Q: What surface of the target does the binder cover?

A: The target is a plasmid stabilization system protein, or possibly one domain of it. The helical minibinder covers a largely hydrophobic patch formed by the target's N-terminal strand and two helices. All structures and binding effects here are computed rather than measured, so they may be mistaken.

Q: The target sequence is: MRLVYSQEAVADLVRLRDFIADHDPTAAARVAADLIARIDSLCAFPEMGRGVAQALQPDSIRDFIFGKYVVRYTVQGTALVILRIWHHFESSRDSA

The binder starts as: SLSPAEYWGILALRFLKIFFSMAPPEVKLREARALIRALRRVIKKFRRRFRREGASREERAILRALEQLLEDAEALEREAEEEIRRMQ

In silico complex, binder last:
């Protein structure tokens, strides 16, 4: 299965690195490397993410959670397409 | 020959591997420059083809995405150059 990033996902990743780098550049590089490695592993197990509420079609949308990060993706034929990536730090704070 | 969507997939992944790399800035600089050359060649090819033969809405959107990726790669090049300068 082939990994493809959407334009929005690339922009999301650029923003995420810049956000983390403002606070701790060494941590940003390590976290980003781990996130990319985990996204690569989705190609081996594309079902490990959770289905999104309206997804139950051939191109189901799923969310994979890695720490504080959410990766939204879908499978299109033989490609795993990364749609969006975000940090849900705000959601964790609000739920306290 | 590859489609615009196929080039996007390959080149976006190359960009991300450099962008998140923990390699020394000299390595990132060389890789960013190679990516910039590849992007310029691909963009030029599709601009010429689209002008001559037309393009779908999707193909035009992908070309714009490739053009943005080139801007991002050029920013990465500048970032690596600045990092090298600070180490000197």
């Amino acid at each position: 299965m082939r990994l493809v990033y959407s334009q929005e996902a690339v922009a999301d990743l650029v923003r995420l690195r810049d956000f983390i780098a403002d606070h701790d550049p060494t941590a940003a590089a390590r976290v980003a490397a781990d996130l990319i490695a985990r996204i690569d592993s989705l190609c081996a197990f594309p079902e490990m993410g959770r289905g999104v509420a309206q997804a139950l079609q051939p191109d189901s949308i799923r969310d994979f959670i890695f720490g504080k990060y959410v990766v939204r993706y879908t499978v299109q034929g033989t490609a795993l397409v990364i749609l969006r990536i975000w940090h849900h730090f705000e959601s964790s704070r609000d739920s306290a | 020959s590859l489609s615009p969507a196929e080039y996007w997939g390959i080149l976006a992944l190359r960009f991300l591997k450099i962008f998140f790399s923990m390699a020394p800035p000299e390595v990132k600089l060389r890789e960013a420059r190679a990516l910039i050359r590849a992007l310029r060649r691909v963009i030029k090819k599709f601009r010429r083809r689209f002008r001559r033969e037309g393009a779908s809405r999707e193909e035009r959107a992908i070309l714009r995405a490739l053009e943005q990726l080139l801007e991002d790669a050029e920013a990465l090049e500048r970032e690596a150059e600045e990092e090298i300068r600070r180490m000197q």

Each round mutates the working design, the best so far. Is the A12M+E79N variant predicted to retain less affinity than the start?

A: Yes, far less, and no reliable pose emerges. On the binder, Ala12 in helix 1 grazes target Val10, while Glu79 in helix 3 forms a salt bridge with target Arg17. Methionine may crowd the interface and asparagine removes the charge, but their effects cannot be separated.

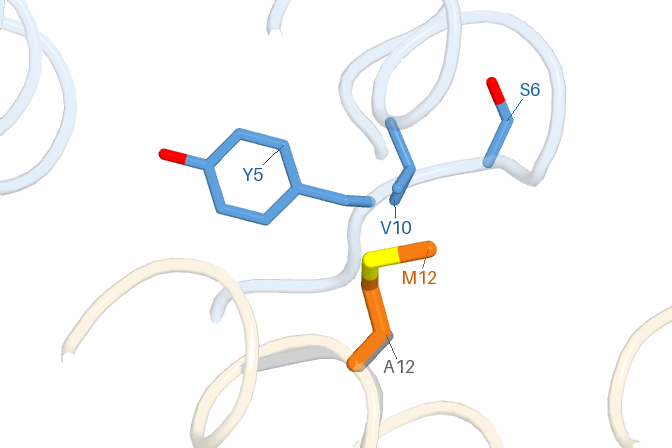
A12M laid onto the earlier pose near target Tyr5, Ser6 and Val10, with the old side chain gray, the new one orange and target residues blue. Here and below, any dashes link polar atoms that lie close in one sampled model; only those that persist from model to model count as bonds in the text.

Q: Would W8Q tighten or loosen the predicted grip?

A: Loosen it greatly, leaving the pose uncertain. Trp8, in the binder's first helix, hydrogen bonds to the backbone of target Tyr5 and rests against Ser6, Gln7 and Val10. Glutamine can donate a hydrogen bond but probably cannot replace that broad ring.

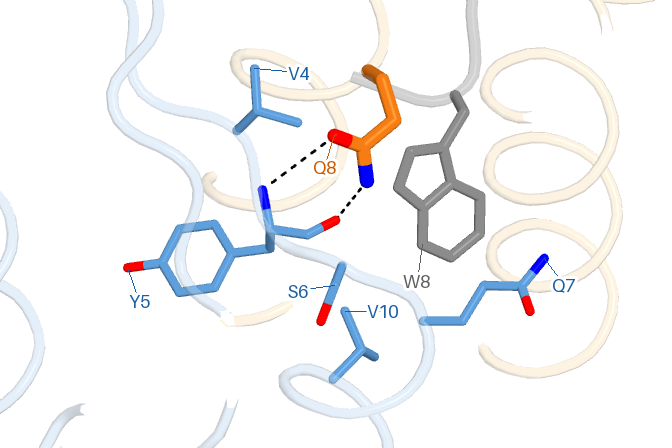
W8Q with target Val4, Tyr5, Ser6, Gln7 and Val10.

Q: Does L69A leave predicted binding unchanged?

A: No, it falls sharply, with no dependable pose. Binder Leu69 in helix 3 only brushes target Val10, too little contact to explain this. It may help hold the binder's helices in position.

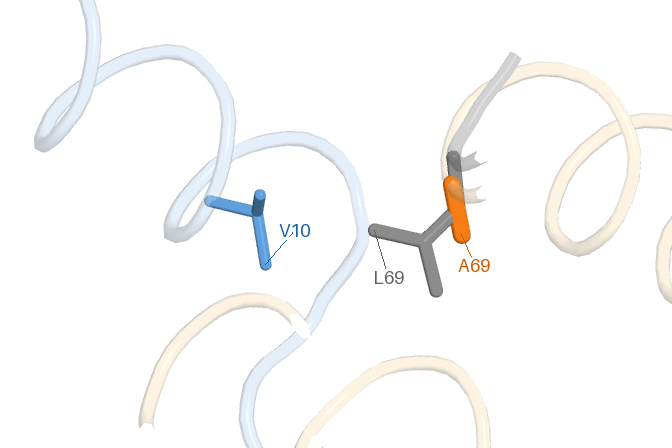
L69A laid onto the earlier pose beside target Val10.

Q: Hypothetically, would G9A+A38D make binding worse or better?

A: Better, by prediction, and both mutations enter the working design. Binder Gly9 has no lasting target contact, whereas Ala9 sets a methyl group against target Val4 and may also steady helix 1. Position 38 in helix 2 makes no stable contact before or after. Ala9 is the likelier contributor, though neither mutation is tested alone.

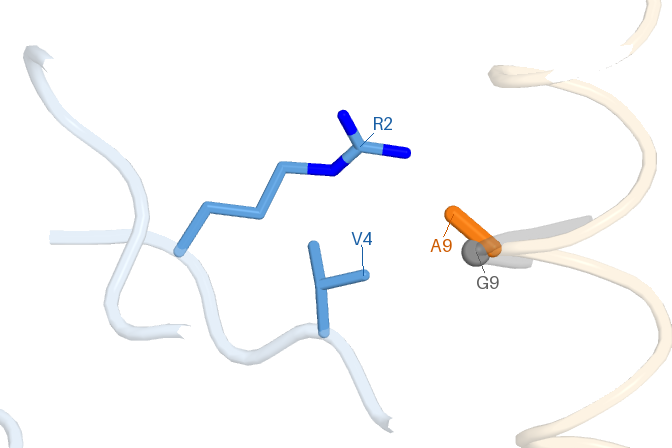
G9A with target Arg2 and Val4.

Q: Is the F19Q variant expected to retain less affinity than this new working design?

A: Yes, much less, and its placement is unclear. Binder Phe19 in helix 1 lies against target Val14 and Arg17, with a backbone hydrogen bond to Arg17. A polar amide probably covers the valine and the arginine's hydrocarbon stem poorly.

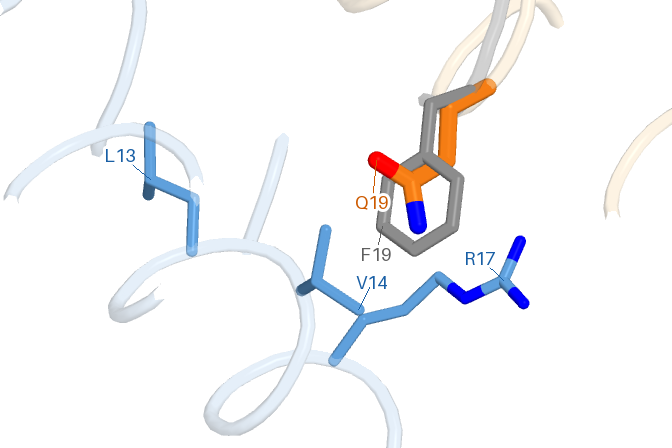
F19Q laid onto the earlier pose near target Leu13, Val14 and Arg17.

Q: Would E79M tighten or loosen the modelled grip?

A: Loosen it severely, with no trustworthy pose. Methionine has roughly glutamate's reach but cannot form the salt bridge to target Arg17. This mutation comes alone, so it suggests the binder's negative charge matters here.

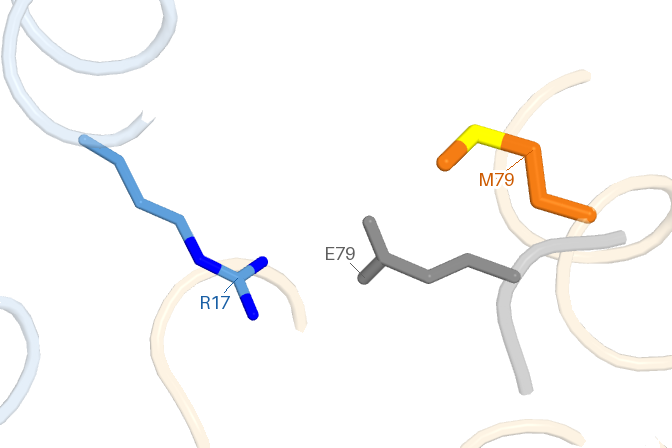
E79M beside target Arg17.

Q: Does W8F leave computed binding unchanged?

A: No, it drops steeply and the pose is unresolved. Phenylalanine is aromatic, but smaller, and lacks the NH that tryptophan can offer the backbone of target Tyr5. Aromatic character alone seems insufficient.

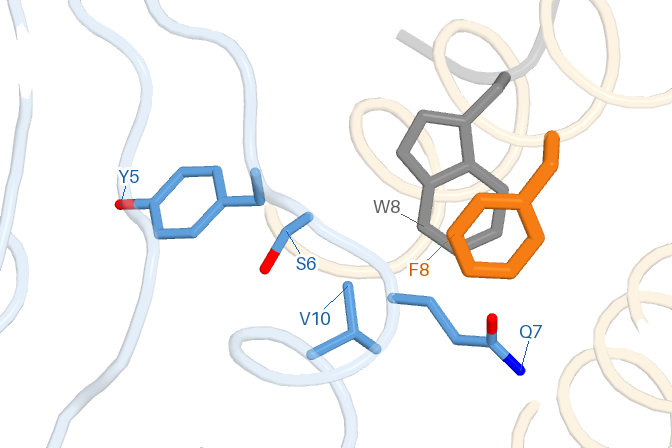
W8F with target Tyr5, Ser6, Gln7 and Val10.

Q: Would W8Y+F20Q make the binder worse or better in the model?

A: Far worse, without a credible pose. Tyrosine changes the ring shape and donor position that Trp8 presents to target Tyr5. Glutamine removes binder Phe20, a helix 1 ring nestled among target Leu13, Arg17, Ala32 and Ile36. Either loss could be responsible.

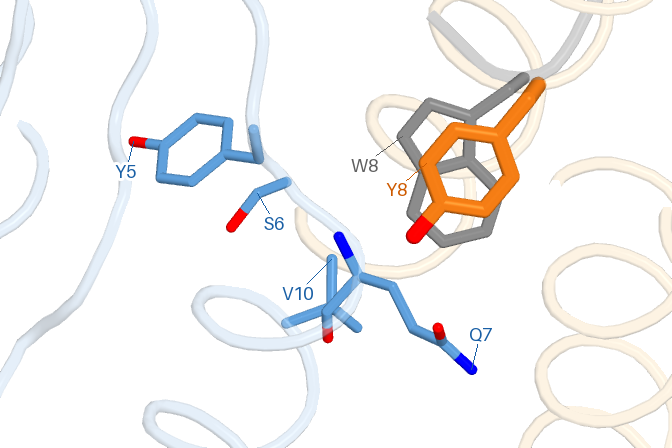
W8Y laid onto the earlier pose near target Tyr5, Ser6, Gln7 and Val10.

Q: Does the A12L+F15Y variant retain less predicted affinity?

A: Yes, far less, with no settled pose. Leucine adds bulk where binder Ala12 skims target Val10. Phe15, also in helix 1, covers target Val10 and Val14, which offer no side-chain partner for a tyrosine hydroxyl. Crowding or a buried polar group could explain the drop.

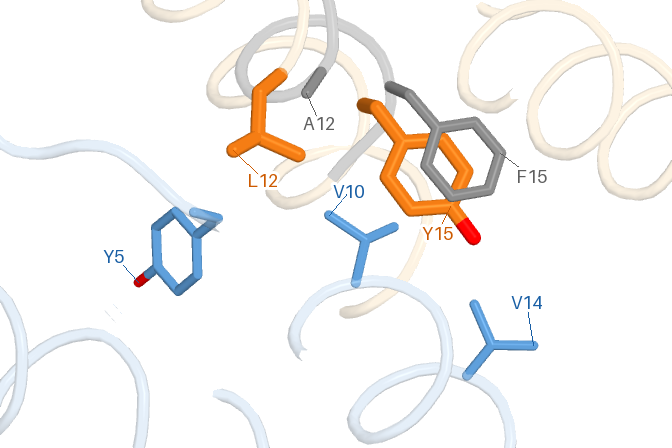
F15Y and A12L with target Tyr5, Val10 and Val14.

Q: Would A5S+F19L tighten or loosen the expected grip?

A: Neither, likely, so the working design stays. Binder position 5 in helix 1 has no persistent target contact as alanine or serine. Leu19 still meets target Val14 and Arg17, though the backbone hydrogen bond disappears and binder Glu79 sits near the like charge of target Asp18. Position 19 seems to value a hydrophobic side chain more than a ring.

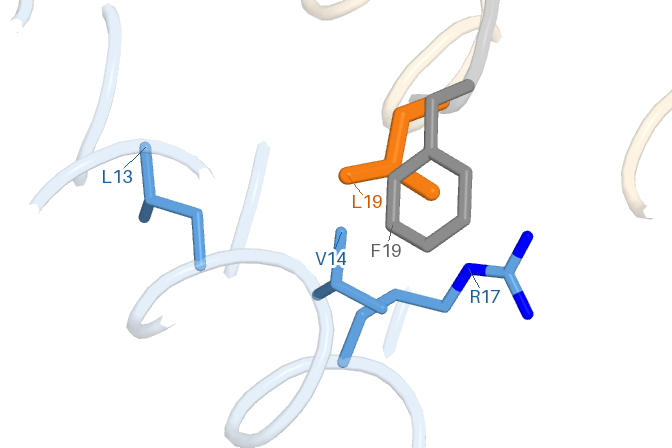
F19L with target Leu13, Val14 and Arg17.

Q: Does A12I+E79Q leave predicted binding unchanged?

A: No, it goes down heavily, and no pose is convincing. Branched isoleucine may crowd target Val10, while glutamine keeps glutamate's shape but drops the charge facing target Arg17. That fits the E79M result, although the blame here cannot be divided.

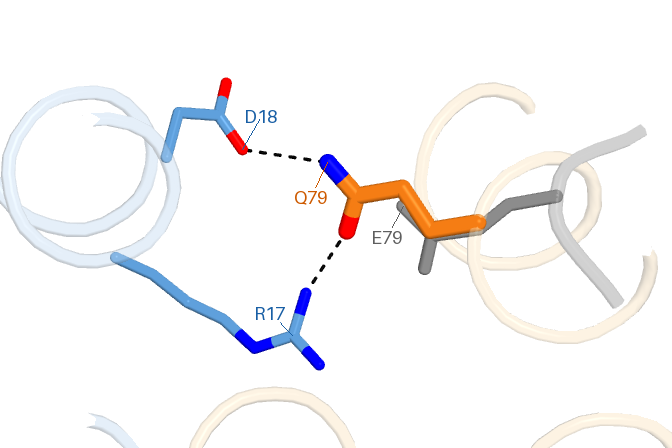
E79Q with target Arg17 and Asp18.

Q: Hypothetically, would D72Y make binding worse or better?

A: Better, according to the prediction, and it is carried forward. Binder Asp72 in helix 3 has no regular target contact, but Tyr72 reaches target Val10, Ala11 and Val14. Its ring plausibly buries small nonpolar side chains that a short, charged aspartate suits poorly.

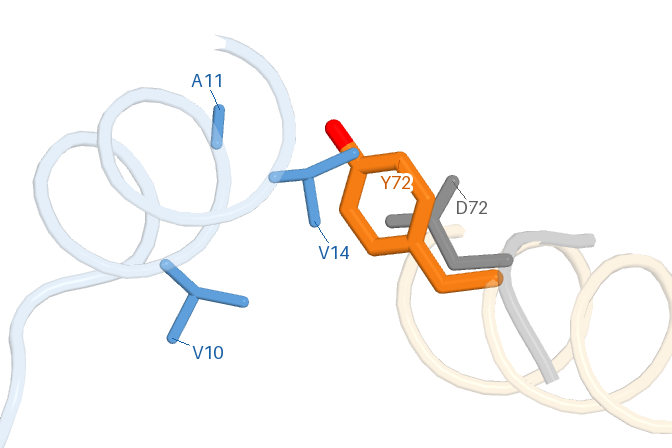
D72Y with target Val10, Ala11 and Val14.

Q: Is the A12L+A65S variant predicted to retain less affinity?

A: Yes, much less, and the pose becomes unreliable. Leucine again enlarges position 12 beside target Val10, and serine adds a hydroxyl where binder Ala65 in helix 3 touches target Gln7. Every enlargement of Ala12 fares badly, hinting at limited room, but each comes with another mutation.

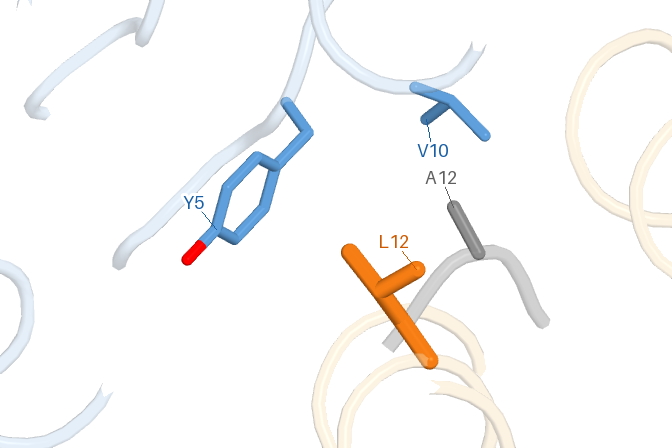
A12L with target Tyr5 and Val10.

Q: Would F20Y tighten or loosen the computed grip?

A: Tighten it, and it joins the working design. Binder Tyr20 keeps the ring's contacts with target Leu13, Arg17, Ala32 and Ile36, and adds hydrogen bonds to the backbone of Leu13 and Arg17. The hydroxyl apparently finds polar partners without sacrificing packing.

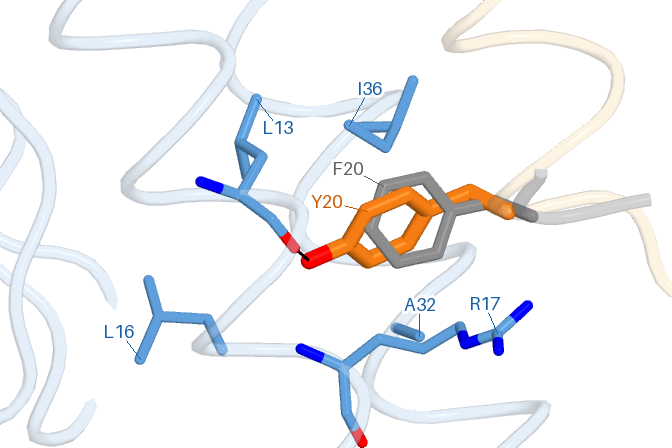
F20Y with target Leu13, Leu16, Arg17, Ala32 and Ile36.

Q: Does M22I leave modelled binding unchanged?

A: Yes, essentially, and it is not kept. Met22, in a binder loop, leans on target Ala29, which the shorter isoleucine only grazes. This contact probably contributes little.

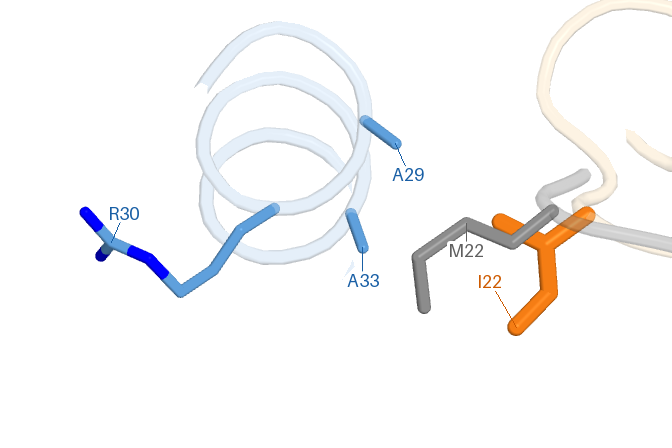
M22I with target Ala29, Arg30 and Ala33.

Q: With Tyr72 and Tyr20 in place, would F19Q make predicted binding worse or better?

A: Worse, though less drastically than before, and Phe19 stays. Gln19 holds against target Val14 and Arg17 but loses the backbone hydrogen bond, while binder Met22 gains contact with target Ala33. The leucine variant loses that bond without an evident cost, so polarity is the likelier problem. The two tyrosines may now help preserve the pose.

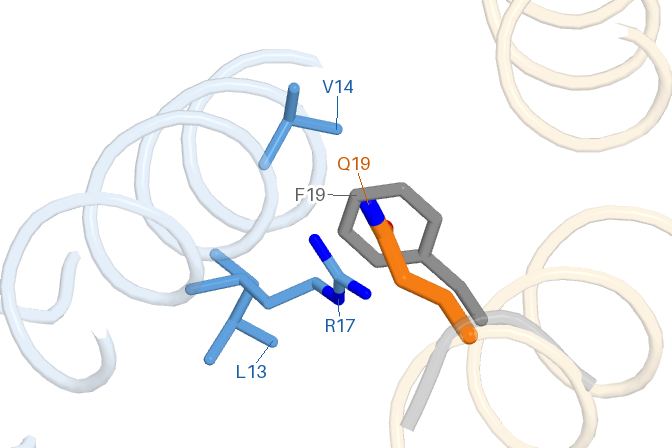
F19Q with target Leu13, Val14 and Arg17.

Q: Which design is best overall?

A: The one carrying G9A+A38D+D72Y+F20Y, predicted to bind far better than the start, with a confidently modelled interface. Its sequence is: SLSPAEYWAILALRFLKIFYSMAPPEVKLREARALIRDLRRVIKKFRRRFRREGASREERAILRALEQLLEYAEALEREAEEEIRRMQ

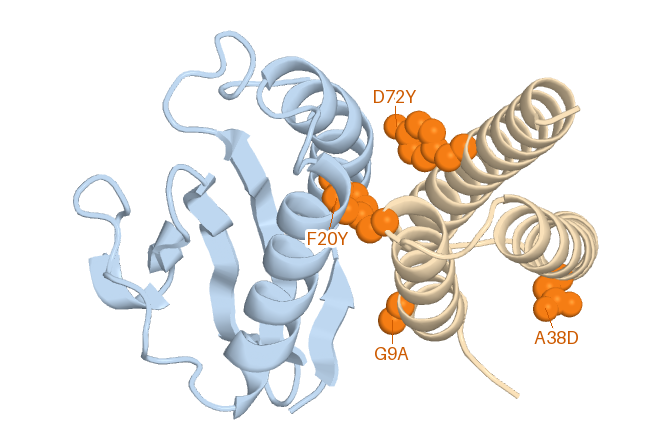
The final complex, with the target pale blue, the binder pale orange and side chains that differ from the start as orange spheres.

Q: What does this target want from a binder?

A: The predictions favor a hydrophobic face with a few well-placed polar groups. Binder position 8 wants tryptophan against the backbone of target Tyr5. Positions 20 and 72 favor tyrosine, the first for packing and backbone hydrogen bonds at target Leu13 and Arg17, the second for covering Val10, Ala11 and Val14. Position 19 wants a hydrophobe, phenylalanine or apparently leucine, and position 79 a negative charge facing target Arg17.

The binder's Ala9, Leu13, Phe15 and Leu16 fill out the nonpolar face, although none is tested alone, and position 22 seems more forgiving. The predictions argue against replacing Trp8, neutralizing Glu79, shrinking Leu69 or putting glutamine at 19. More tentatively, since the evidence comes from paired mutations, they discourage bulk at 12, hydroxyls at 15 and 65, and losing the ring at 20.